# A nanobody against ribosomal protein bS16

The target was bS16, a protein of the small ribosomal subunit, from Halanaerobiales.

Target sequence: MAVKIRLKRMGSKRNASYRLIVSDSRRAPQGYFVEELGYYDPTTEPETYQVDEEKALKWLNNGAKPSDTVKTLLKKAGVMAKYHGNK

Starting nanobody: QVQLVESGGGSVQAGGSLRLSCAASGSISSIFLMAWFRQAPGKGREGVAVIGGATLYADAVKGRFTISQDNAKNTLYLQMNSLKPEDTAMYYCAAQERGRIIVITAKEEFMDYWGQGTQVTVSS

Co-folded model of the target and the binder:
Amino acid sequence: MAVKIRLKRMGSKRNASYRLIVSDSRRAPQGYFVEELGYYDPTTEPETYQVDEEKALKWLNNGAKPSDTVKTLLKKAGVMAKYHGNK
Amino acid sequence: QVQLVESGGGSVQAGGSLRLSCAASGSISSIFLMAWFRQAPGKGREGVAVIGGATLYADAVKGRFTISQDNAKNTLYLQMNSLKPEDTAMYYCAAQERGRIIVITAKEEFMDYWGQGTQVTVSS
């Protein structure tokens, strides 16, 4: 039973954007999420990332597990380095 | 306030190289992200490359252009190799202040400071 940070697809298949969300498999059916942490838009050139650093750090410090894709986005935003203490 | 001054533009034959520089001065400790944009005649201004938390490139320049920075000199660079006539444009340096929400983007509406531009002309 893990709190996870994952991407949730928004928009159409050809114009998808993604929300970074916190979900808890223990609390709700599929589709439930606790909090939104950010946004990823691959349709801009170059792509656009938005991350609420404070919220992301809060959930990481509380043991939330980011998916591999989310971990990459958080690394690009500098959040993973801050979480690990300047790694 | 932040001032950005570009240099290094010029004329070069297709296949050639140029290195653009952007000197930043003023309250630069507040800057999170720097970027290069370009505007060809009759076209809108488009993002070319971004550095700040991540390094991103427009598809049209991947493999040919390299963005980098020298924090000791507060200078942003764009190394432009294998230049093509379609790279002809006015090139602008831009910078974004760090906010509570981290935004990594090459959308011009997210840039707080702009340089005056430096012309790059690539002849066939």

The site centered on a target strand, T48 to D52, flanked by an acidic loop, T44 to E47, and by helical residues including E53, K76 and A77. The nanobody's CDR3 paired with the strand through backbone hydrogen bonds, while CDR2 lay against the loop. Numbering is sequential along each chain and follows no antibody scheme.

All structures and effects on binding described here were computed, not measured. Each step mutated the parent sequence, meaning the best nanobody up to that point.

## CDR2 and CDR3 along the loop and strand

The first step combined A54->Y and I102->L. A54 rested against target K76, while I102 made a backbone hydrogen bond with target V51 and touched A77. The pair was predicted to be neutral and was not kept. Those contacts all persisted, and L102 also reached target E53, without evident benefit.

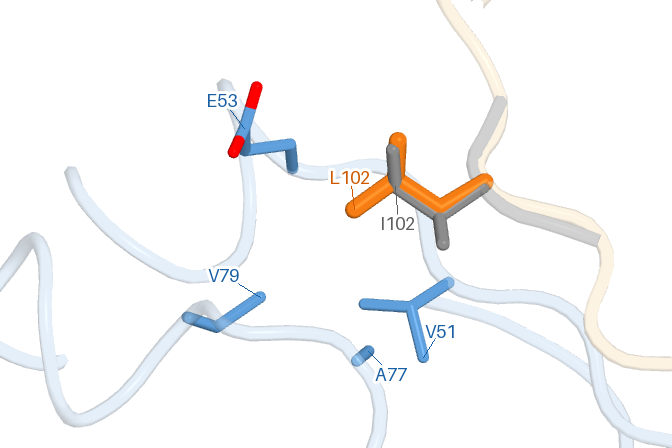
I102->L near target V51, E53, A77 and V79, with the old side chain gray, the new one orange and target residues blue. Only one of the repeated predictions is pictured each time, with dashes for its possible hydrogen bonds; a bond that most other predictions lack is treated as absent in the text.

Next came Y57->R and T105->M. Y57 only grazed target E45 and P46, whereas T105 sat against target T48 and hydrogen-bonded to it. The variant came out far behind in the prediction and could not be placed reliably. Losing the small hydroxyl side chain at 105 was a plausible cause, though R57 may have contributed.

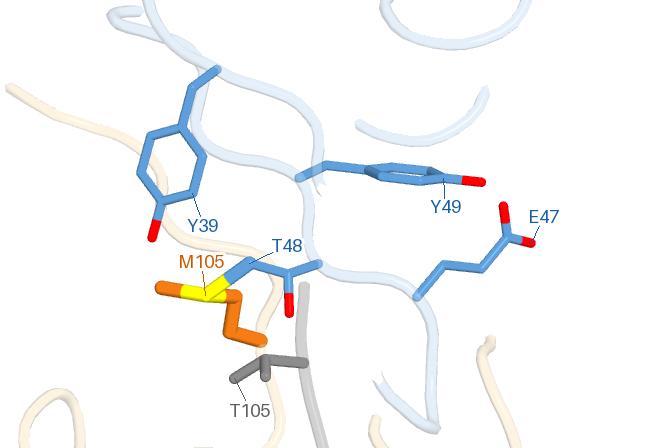
T105->M beside target Y39, E47, T48 and Y49.

L56->I and R100->K altered a leucine lying on target P46, E47 and Y49 and an arginine salt-bridged to target D52. By the model, this nanobody was much less likely to bind. I56 touched the same residues, but K100 lost the bridge, suggesting that positive charge without arginine's reach and geometry was insufficient.

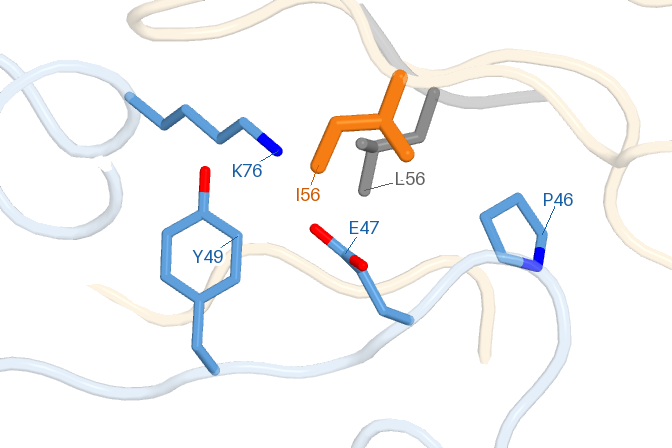
L56->I among target P46, E47, Y49 and K76.

A58->R replaced an alanine in contact with target E45. The mutation was predicted to stabilize the complex and entered the parent sequence. R58 kept the contact and added both a salt bridge to E45 and a hydrogen bond to its backbone, so a long cationic side chain appeared to suit this acidic loop.

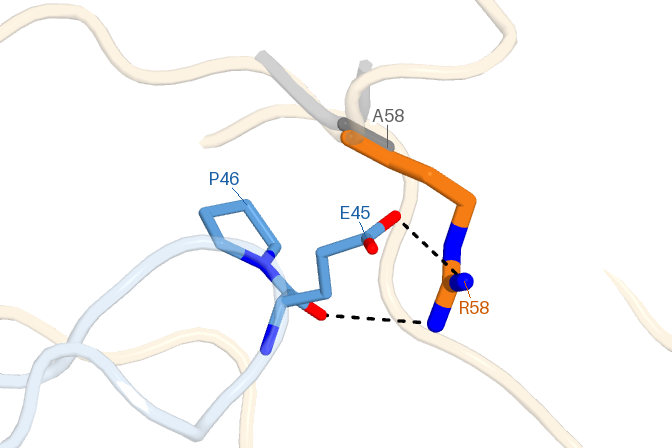
A58->R beside target E45 and P46.

D59->W was paired with I102->N. D59 had a backbone hydrogen bond to target E45, despite their like charges, and I102 bonded to target V51 while now touching both E53 and A77. The result was far inferior by the score. W59 retained its hydrogen bond, but N102 lost the strand pairing and only brushed target Q50, and binder I101 shifted from target D52 to Q50. Disturbing CDR3 probably outweighed any relief of charge repulsion.

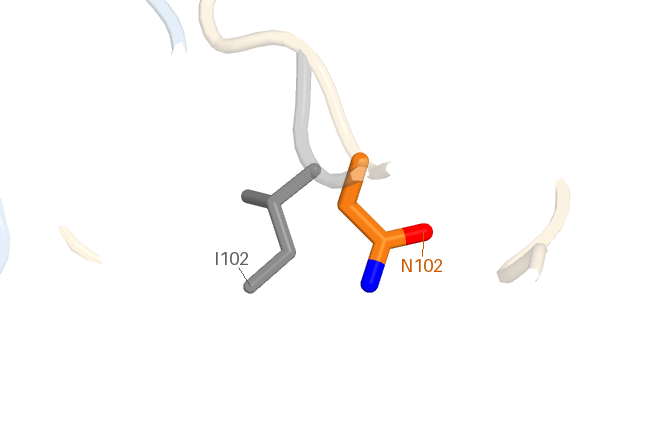
I102->N, with the earlier nanobody superimposed on the new pose.

R58->M and V103->L changed the arginine engaging target E45 and a valine lying against target Q50. Together they were predicted to be deleterious. Both new residues touched the same partners, and binder I101 gained contact with Q50, but M58 made neither the salt bridge nor the hydrogen bond, the likeliest source of the cost.

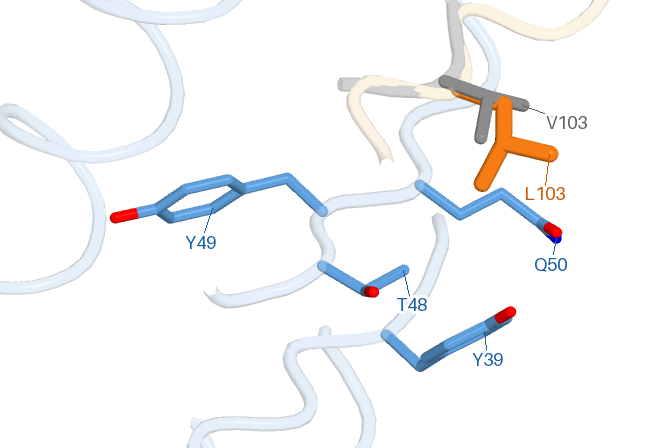
V103->L near target Y39, T48, Y49 and Q50.

## Around target T48 and the helical rim

T105->H, made alone, exchanged the threonine hydrogen-bonded to target T48. It was predicted to destabilize the complex severely. No dependable binding mode emerged, perhaps because the ring was too bulky so close to the paired strands.

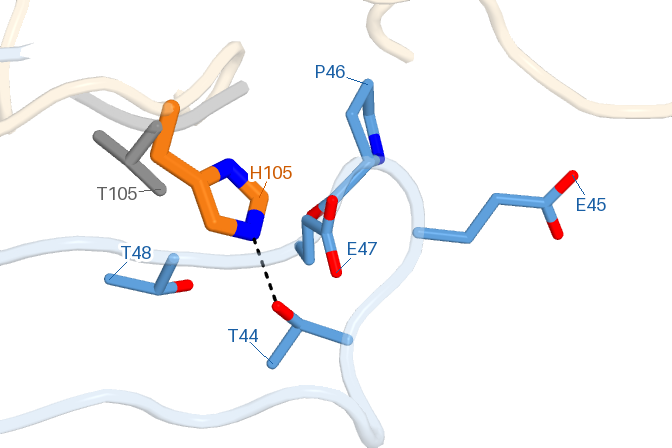
T105->H alongside target residues T44 to T48.

G52->Q and G53->Y added side chains to CDR2, where G52 had no consistent partner and G53 scarcely reached target K76. The prediction was essentially unchanged, and so the parent sequence stayed. Q52 found no steady contact, while Y53 settled on target A77 and G78. Covering more of this rim apparently added little.

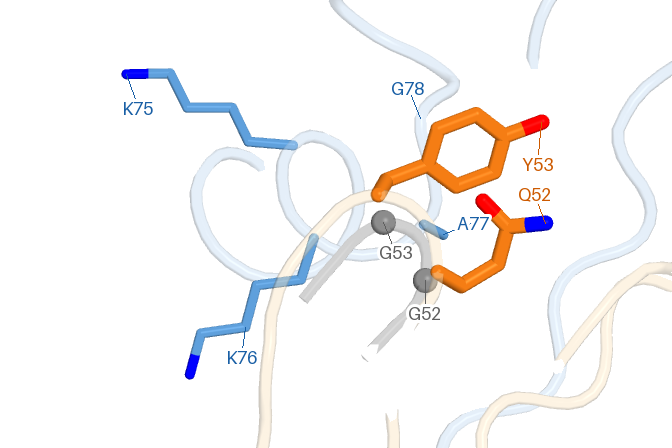
G52->Q and G53->Y by target K75, K76, A77 and G78.

With T105->E, a carboxylate replaced the hydroxyl side chain facing target T48. The design was far less likely to bind, by the model, and its placement was uncertain. Nearby target E47 might have repelled it, but methionine and histidine had fared similarly, making size or the missing hydroxyl a more general explanation.

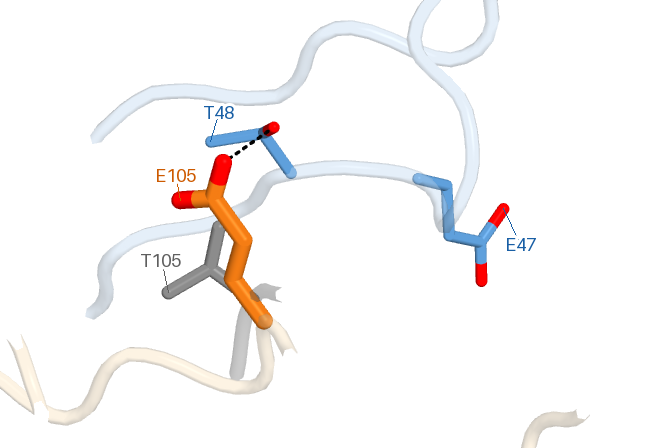
T105->E next to target E47 and T48.

L56->T put a shorter, polar residue where leucine covered target P46, E47 and Y49. It came out behind in the prediction. T56 made only glancing contact with P46 and E47, which suggested that this patch needed more nonpolar bulk.

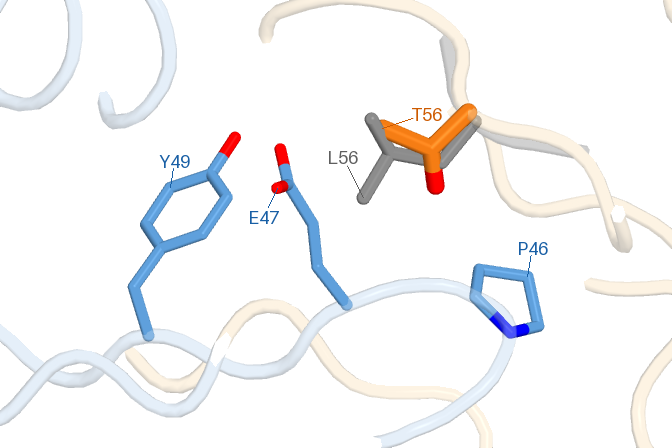
L56->T opposite target P46, E47 and Y49.

## CDR3 between the strand and the helices

V103->H changed the valine resting on target Q50. It was predicted to be neutral and was not carried forward. H103 still lay on Q50, which binder I101 now touched too, so this position seemed to have room for a larger, more polar side chain.

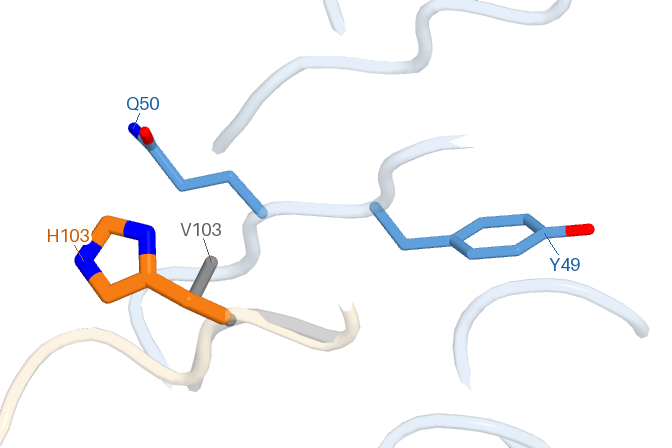
V103->H beside target Y49 and Q50.

The next step joined G53->A to I102->L. G53 skimmed target K76, and I102 paired with target V51 while contacting E53 and A77. The variant was superior by the score and became the parent sequence. A53 lightly touched target K75 through G78, and L102 kept V51 and E53 but lost A77. These contacts did not explain the gain, and neither mutation was tested alone.

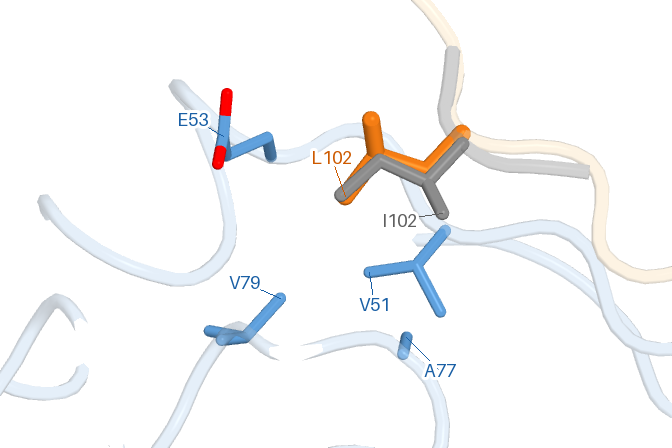
I102->L among target V51, E53, A77 and V79.

R58->W and L102->A replaced the arginine bridged to target E45 and the leucine engaging target V51 and E53. They were predicted to be strongly deleterious, and the model gave no trustworthy arrangement. Loss of the charge, loss of leucine's packing, or both could have been responsible.

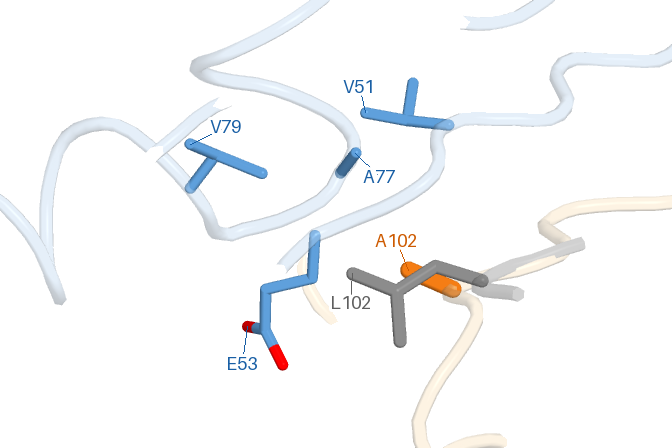
L102->A near target V51, E53, A77 and V79.

I101->L accompanied I104->E. I101 lay against target D52, while I104 shared a backbone hydrogen bond with target Y49 and nestled against Y49 and A77. The pair fell far behind in the prediction. Its contacts could not be established, but placing a charge in that nonpolar niche seemed more disruptive than the conservative swap at 101.

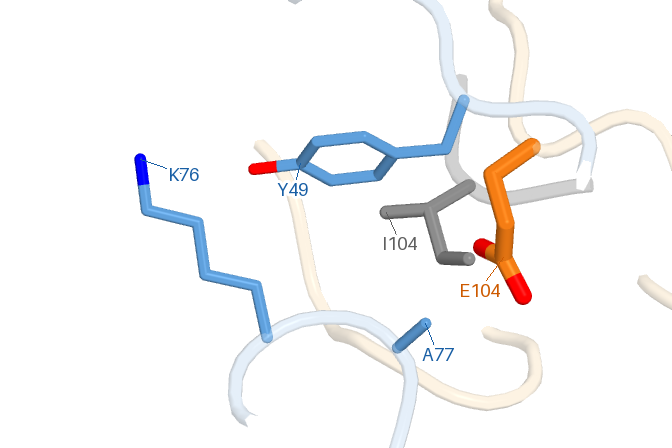
I104->E facing target Y49, K76 and A77.

F32->E and I104->H altered a CDR1 phenylalanine just within reach of target A77 and, again, the isoleucine against target Y49 and A77. Binding became much less likely, by the model, with no well-defined complex. This also fit a preference for an aliphatic residue at 104, although losing F32 could have mattered.

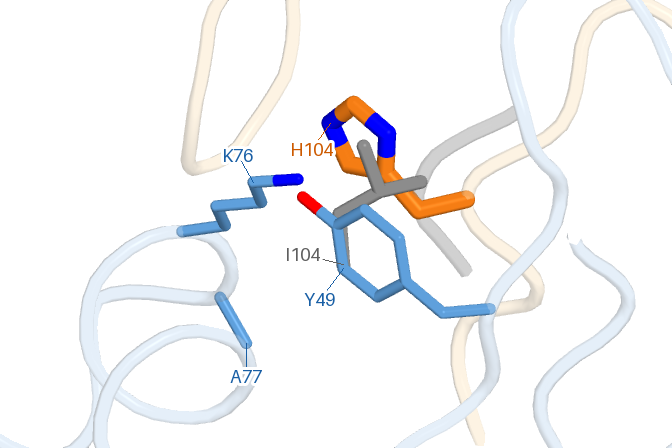
I104->H by target Y49, K76 and A77.

R98->V removed an arginine that formed a salt bridge with target E53 but also sat near positively charged target K82. The mutation was predicted to destabilize the complex greatly. V98 had no lasting partner, and new contacts from binder A53 to target A77 and binder I101 to target Q50 did not compensate. The bridge was presumably worth more than the repulsion cost.

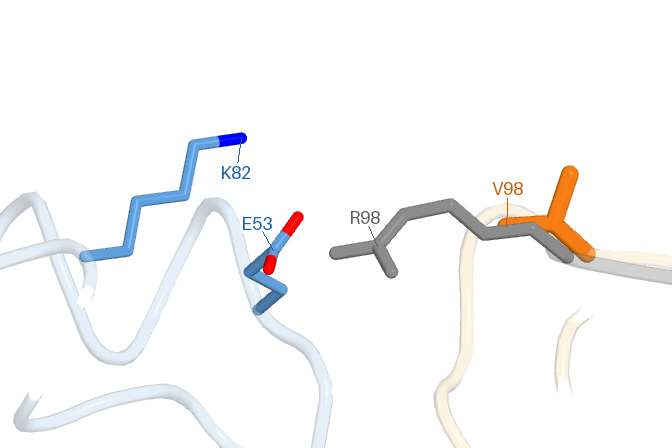
R98->V with target E53 and K82.

I104->V and T105->S each trimmed one carbon, from the isoleucine against target Y49 and A77 and the threonine bonded to target T48. This design came out ahead in the prediction, and both mutations were kept. V104 and S105 preserved their predecessors' hydrogen bonds and packing, while binder L56 lost contact with target Y49. Smaller side chains may have let the strands fit more comfortably, but the contacts offered no clear reason.

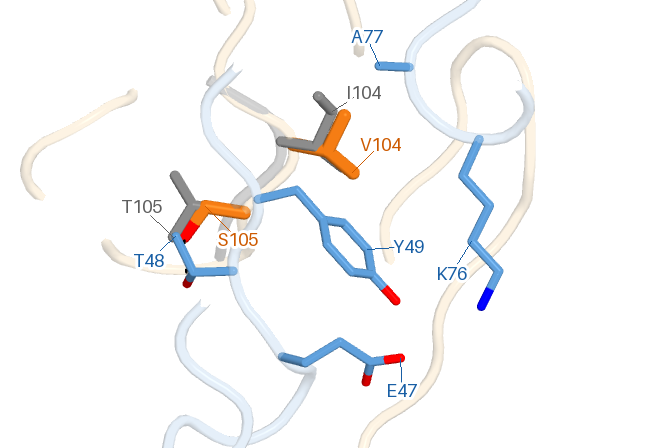
I104->V and T105->S among target E47, T48, Y49, K76 and A77.

## The interface as a whole

The best design carried G53->A, A58->R, I102->L, I104->V and T105->S. It was far superior to the starting nanobody by the score, and its interface was predicted with confidence.

Final nanobody: QVQLVESGGGSVQAGGSLRLSCAASGSISSIFLMAWFRQAPGKGREGVAVIGAATLYRDAVKGRFTISQDNAKNTLYLQMNSLKPEDTAMYYCAAQERGRILVVSAKEEFMDYWGQGTQVTVSS

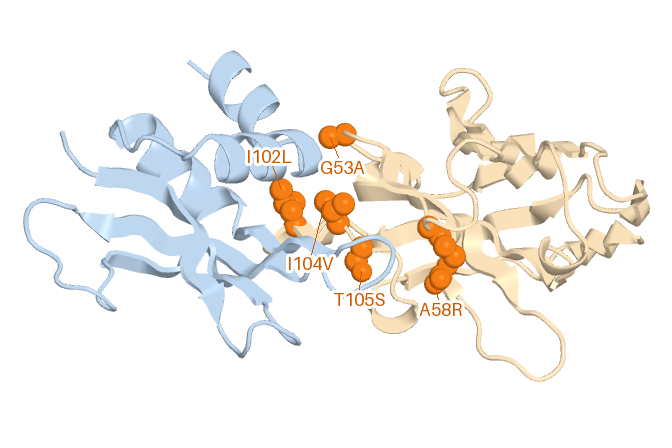
The final complex, with the target pale blue, the nanobody pale orange and side chains that differ from the start as orange spheres.

The predictions favored a CDR3 whose backbone paired with target V51 and Y49 through binder positions 102 and 104. Aliphatic side chains suited both, with leucine at 102 and valine at 104 in the best design, alongside a small hydroxyl residue at 105 for target T48. Around this core, they favored arginines at binder positions 58, 98 and 100 to meet target E45, E53 and D52, respectively, and leucine at 56 over target P46 and E47. Binder positions 52 to 54 and 103 appeared more tolerant.

The clearest things to avoid were larger side chains at 105, a small polar residue at 56 and loss of the arginine at 98. With less certainty, since the mutations came in pairs, the predictions also disfavored polar or very small residues at 102, polar or charged residues at 104, and replacing the arginine at 100, even with lysine.